# Refining a minibinder against a UPF0178 protein

The surface this binder covers is an exposed β-strand and its flanking loops, with a helix close by, on the UPF0178 protein SAMN02745973_00031 from Eubacteriaceae. The binder has 64 residues. Every structure and outcome here comes from computation, not experiment.

Target: MSNNNDLVANVGDKMKILIDGDACPVKNEIFEIAFKYDVEVIYFCSLNHYSESNIFPRKVLVDNESQAVDMEIMRNLDKGDIVITQDYGLASLSLDKNAYVLSFNGKNFTKDNINIYLYQRYLSAQQRQKRIKTLKQKKRNRKENLKFKEALEKLIGHLKNNPQVKKNC

Starting binder: MLRPVVIVIISHDRNRRRLRRRLARLLSRIRDRGDRVTRSYSENRRVYRFRLGGKDHEITVISR

At the start, binder V6, V8 and I10, on the first strand, form backbone hydrogen bonds with target P57, K59, L61 and D63. Binder H12 also bonds to D63, and binder R64 forms a salt bridge with target E72. Each step alters the working design, the best binder so far.

## 1. P4D+L26F

Compared with the starting binder, P4D+L26F produces tighter predicted binding and becomes the working design. Loop position 4 only grazes target P57, before and after. On the helix, F26 just reaches target E52, where leucine had no steady contact. The pose shifts, and binder H12 stops packing on target N64. These faint contacts do not explain the gain.

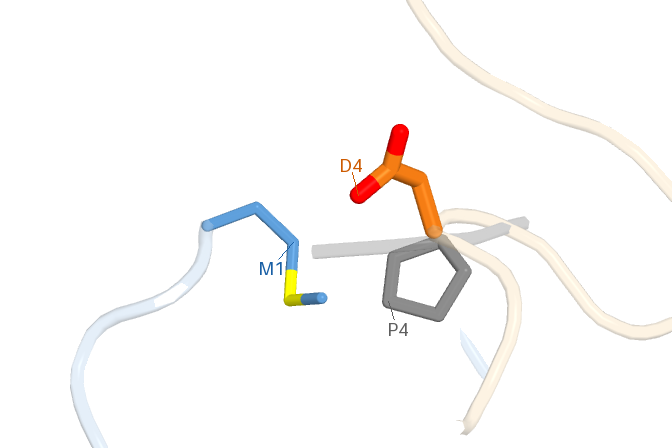
P4D with target M1, showing the old side chain in gray, the new one in orange and the target in blue. Throughout, dashed lines are the polar contacts of just the one model drawn; the text goes by what most predictions agree on, which may be fewer bonds.

## 2. I10K+H12D

If I10K+H12D goes ahead, the working design is predicted to remain by far the better binder. The variant has no reliable pose. Binder I10 had packed against target V62 and E72, and lysine may suit that partly nonpolar site poorly. Aspartate at 12 could also repel target D63, the histidine's former partner.

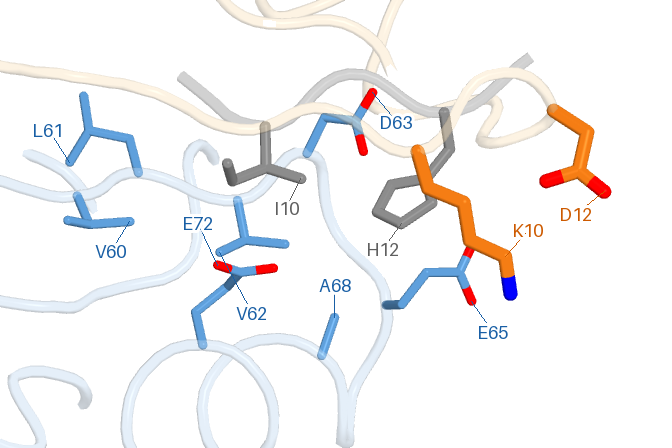
I10K+H12D laid onto the earlier pose, with target V62, D63 and E72.

## 3. I7V+N15F

Were the binder to take on I7V+N15F, the expected result would be a large loss of binding. Binder I7 rests on target K59 and L61, whereas the shorter valine only brushes L47 and L61. Helix position 15 trades target D63 for L47, and the pose moves. Thinner packing along the strand may contribute.

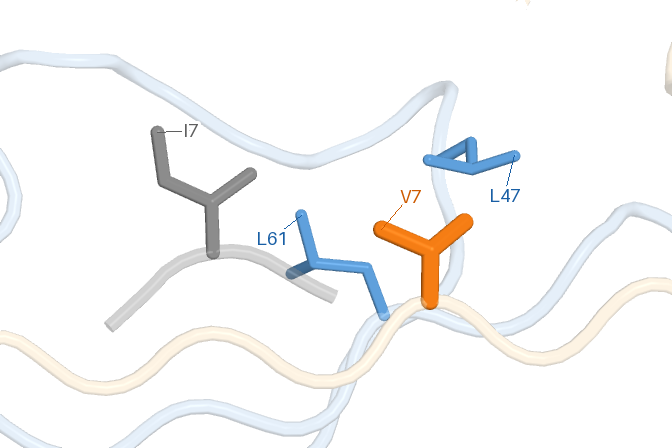
I7V with target L47 and L61, the old binder laid onto the new pose.

## 4. R3P+H12P

R3P+H12P produces tighter predicted binding, and both prolines are carried forward. Binder P3 makes a backbone hydrogen bond to target R58, where arginine had no lasting contact. P12 packs on target D63 instead of bonding to it, while binder S11 now does both. Proline restricts the backbone, so it may steady the loops at either end of the strand.

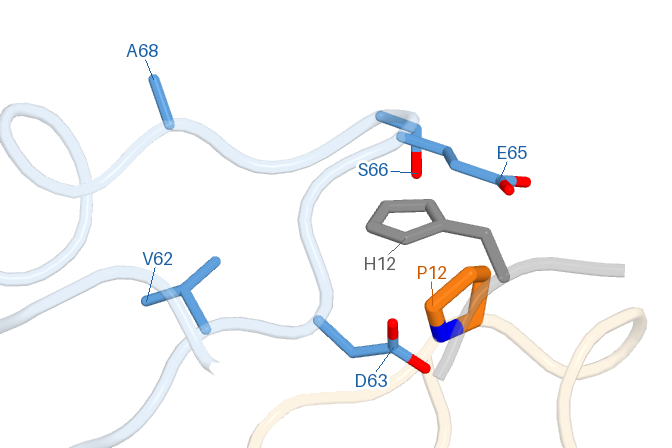
H12P with target V62, D63 and E65.

## 5. V8Y+I10R

With V8Y+I10R, the working design stays far ahead in predicted binding. Binder V8 and I10 supply backbone bonds to target K59, L61 and D63, and the variant cannot be placed with confidence. Both originals are compact, β-branched residues that favor strands, and their larger replacements may crowd the pairing.

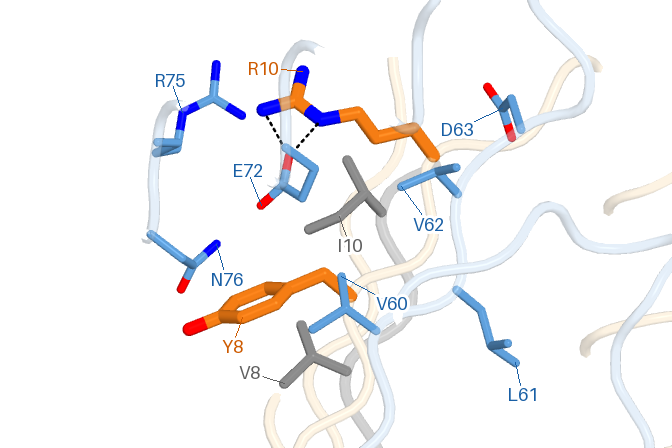
V8Y+I10R with target V60, V62 and E72.

## 6. L2P+V5Q

Adopting L2P+V5Q would leave predicted binding about the same, so the working design stands. Position 2 has no steady target contact either way. Binder Q5 packs on target P57 and hydrogen-bonds to K59, both of which valine only skims. However, binder P3 and D4 lose backbone bonds to target R58, perhaps offsetting this.

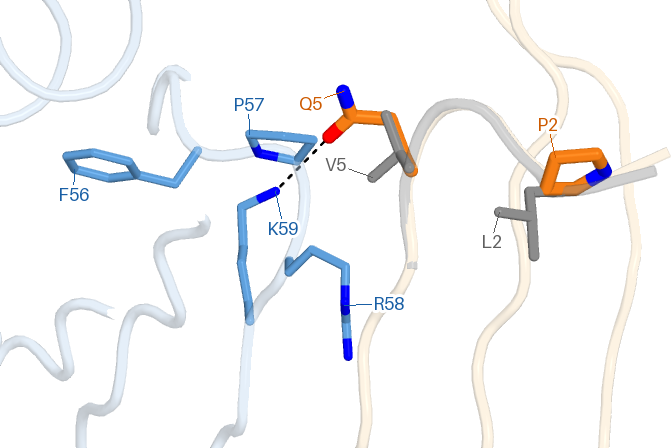
L2P+V5Q with target P57, R58 and K59.

## 7. V5Q+V6E

V5Q+V6E produces roughly equivalent predicted binding and is not kept. Binder Q5 again engages target P57 and K59. E6 retains valine's backbone bonds and replaces its packing on target R58 with a salt bridge, while binder R29 gains one with target E52. Such charge pairs may barely repay the cost of shedding water.

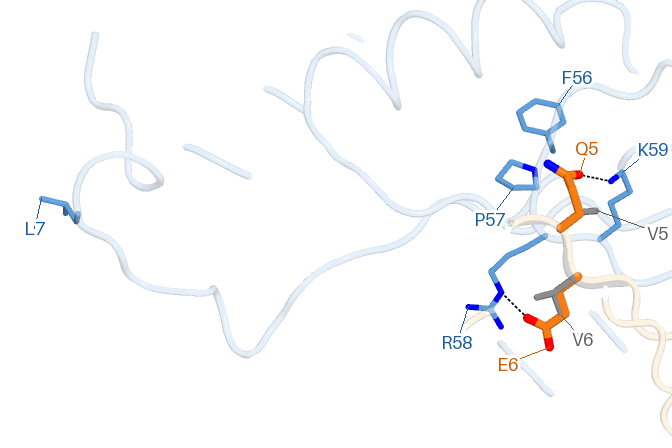
V5Q+V6E with target P57, R58 and K59.

## 8. R45A+R64A

If R45A+R64A goes ahead, predicted binding falls far short of the working design's, and the pose becomes uncertain. Binder R45, on the third strand, has no steady target contact. Binder R64 pairs with target E72 and packs on R75 despite their like charges. Alanine offers neither the charge nor the reach.

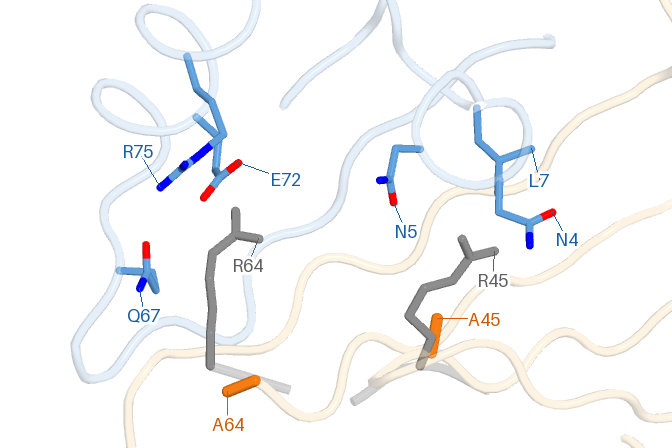
R45A+R64A laid onto the earlier pose, with target Q67, E72 and R75.

## 9. P3T+R64Q

Were the binder to take on P3T+R64Q, a large loss of binding would be expected. No dependable pose emerges. Threonine loosens the loop where binder P3 bonded to target R58, and neutral glutamine cannot form a salt bridge with target E72. Either could matter, though position 64 is shared with step 8.

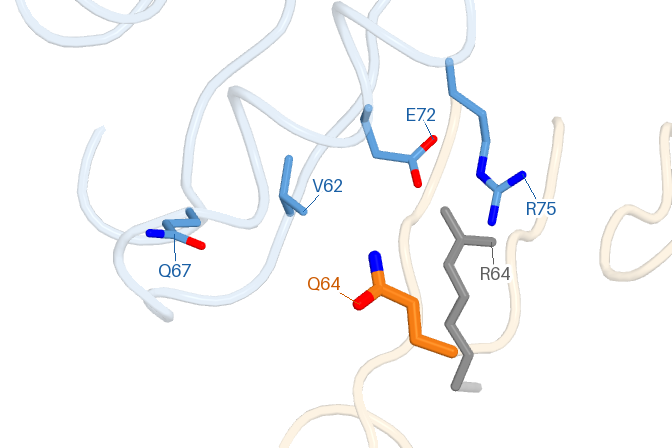
R64Q with target Q67, E72 and R75.

## 10. I10Y+P12R

I10Y+P12R produces much looser predicted binding. Binder Y10 keeps the backbone bonds and packs on target V60 and V62 as well as E72. R12 gains a backbone bond to target D63 and a salt bridge with E65. Yet binder S11 loses its hold on D63, which may matter more than these additions.

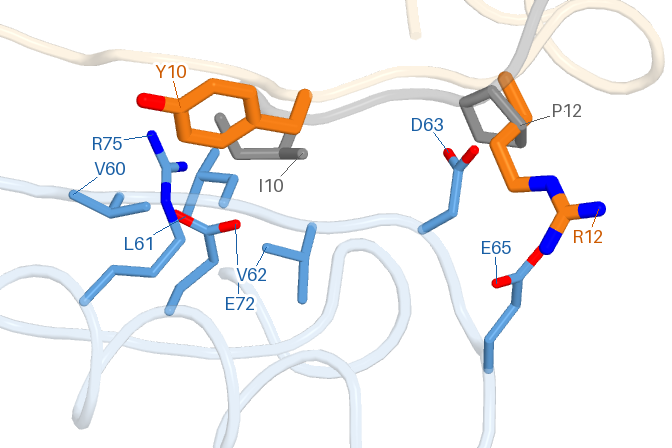
I10Y+P12R with target V60, V62, D63, E65 and E72.

## 11. I10W+E58F

Against I10W+E58F, the working design remains much the stronger predicted binder. The variant lacks a trustworthy pose. Binder E58, on the fourth strand, had no steady target contact, whereas I10 sits against target E72. Tryptophan, like the other replacements at 10, may be too large for that space, though none is tested alone.

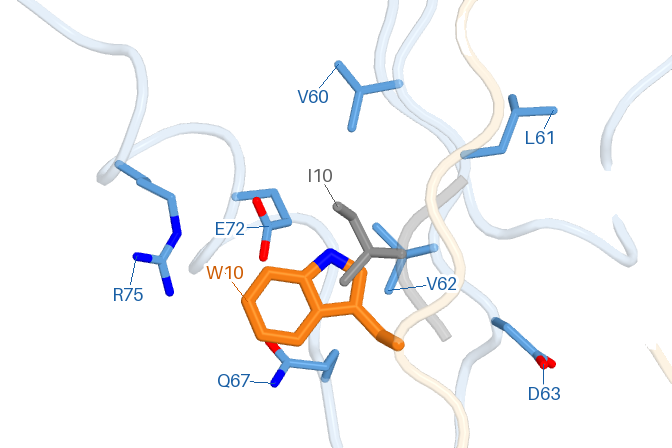
I10W laid onto the earlier pose, with target V60, V62 and E72.

## 12. R45Q+R64I

Taking on R45Q+R64I would bring a steep predicted loss of binding, again without a convincing pose. Isoleucine cannot replace binder R64's salt bridge to target E72. That missing charge fits every substitution at 64, although binder R45 may also matter indirectly, perhaps by supporting the fold.

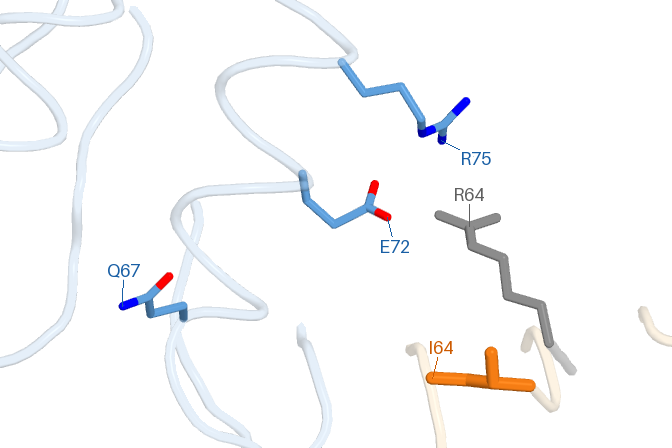
R64I with target Q67, E72 and R75.

## 13. S11R+P12A

S11R+P12A produces far weaker predicted binding. Binder R11 reaches target M71 and E72 but lies near the like-charged R75. Both new residues meet target D63 through backbone bonds. The strand appears to slip by one residue, with binder I7 and I9 now pairing with target K59 and L61. Losing the compact serine–proline pair may allow this.

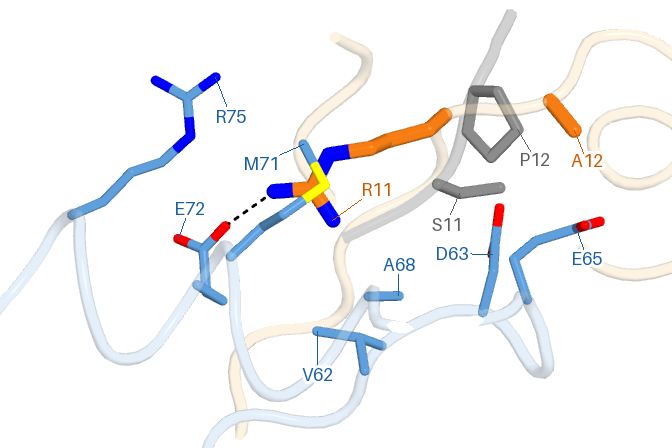
S11R+P12A with target D63, M71, E72 and R75, the old binder laid onto the new pose.

## 14. L2P+S42E

If L2P+S42E goes ahead, the working design is outperformed in predicted binding, so both substitutions are kept. Neither loop position 2 nor second-strand position 42 steadily touches the target, before or after. Binder R22 now packs on target L47 and hydrogen-bonds to its backbone and to N48, while binder P3 and D4 lose their bonds to target R58. The benefit seems indirect. L2P gave no net gain in step 6, which hints at S42E without isolating it.

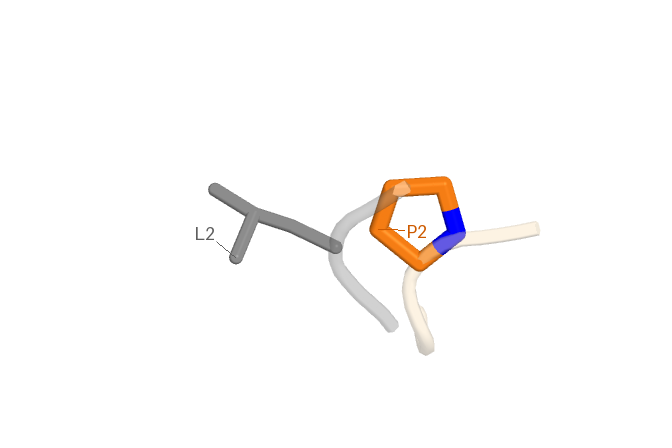
L2P, with no target residue close enough to be drawn.

## 15. L19A+R29N

Were the binder to take on L19A+R29N, predicted binding would drop sharply. On the helix, binder L19 loses its light contact with target L47 and D63, and position 29 its salt bridge with target E52. The pose shifts, with binder V5 taking over V6's backbone bonds to target P57 and K59. The helix may therefore help align the strand.

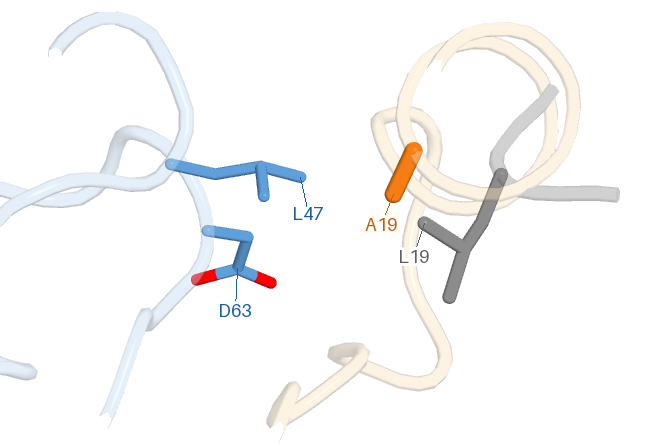
L19A with target L47 and D63.

## 16. D4P+L19E

D4P+L19E produces much looser predicted binding. The restored proline grazes target P57, as aspartate does. Binder E19 makes no steady target contact, S11 releases target D63, and binder R14 loses a hydrogen bond to target N64. As with alanine, removing leucine's nonpolar bulk may unsettle the helix, though D4P could contribute.

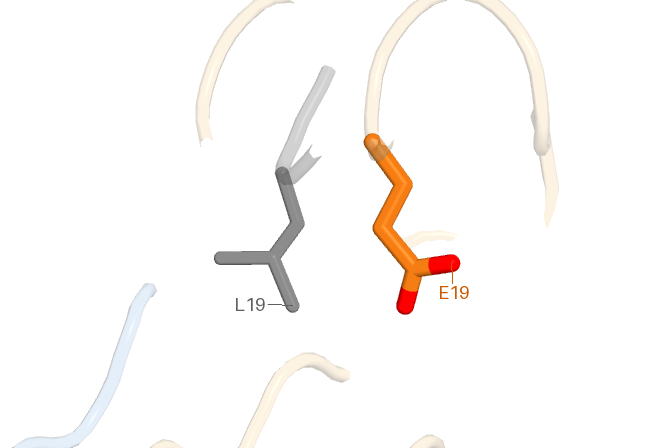
L19E, the old binder laid onto the new pose, with no target residue close enough to be drawn.

## What the target wants

The best design comes from step 14 and carries L2P+R3P+P4D+H12P+L26F+S42E. It is predicted to bind far better than the start, with a confidently modelled interface.

Final binder: MPPDVVIVIISPDRNRRRLRRRLARFLSRIRDRGDRVTRSYEENRRVYRFRLGGKDHEITVISR

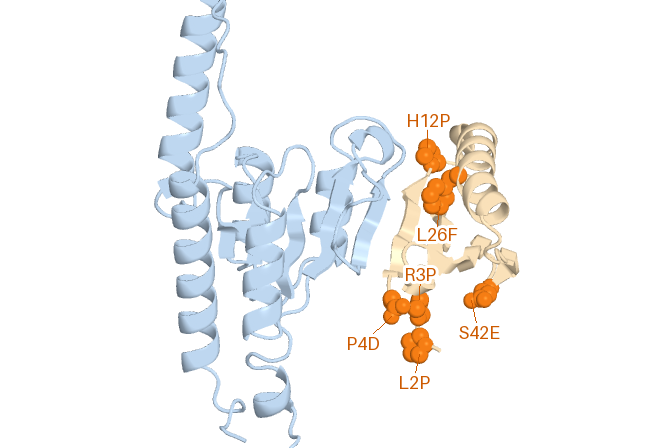
The final complex, with the target pale blue, the binder pale orange and side chains that differ from the start as orange spheres.

The predictions favor a strand whose V6, V8 and I10 pair with the target backbone from P57 to D63. Compact, β-branched side chains suit 8 and 10, while isoleucines at 7 and 9 cover target L61. Positions 5 and 6 tolerate polar residues without evident gain.

Around target D63, the predictions favor binder S11 and P12, supported by N15 and R18. Binder R14 bonds to target N64, R22 meets L47 and N48, and F26 and R29 meet E52. Binder R64 supplies a positive charge for target E72.

Since substitutions are always tested in pairs, the cautions are inferences. The predictions weigh against larger residues at 8, 10 or 11, a shortened I7, a neutral residue at 64, replacing P12 or L19, and changes that push the strand out of register.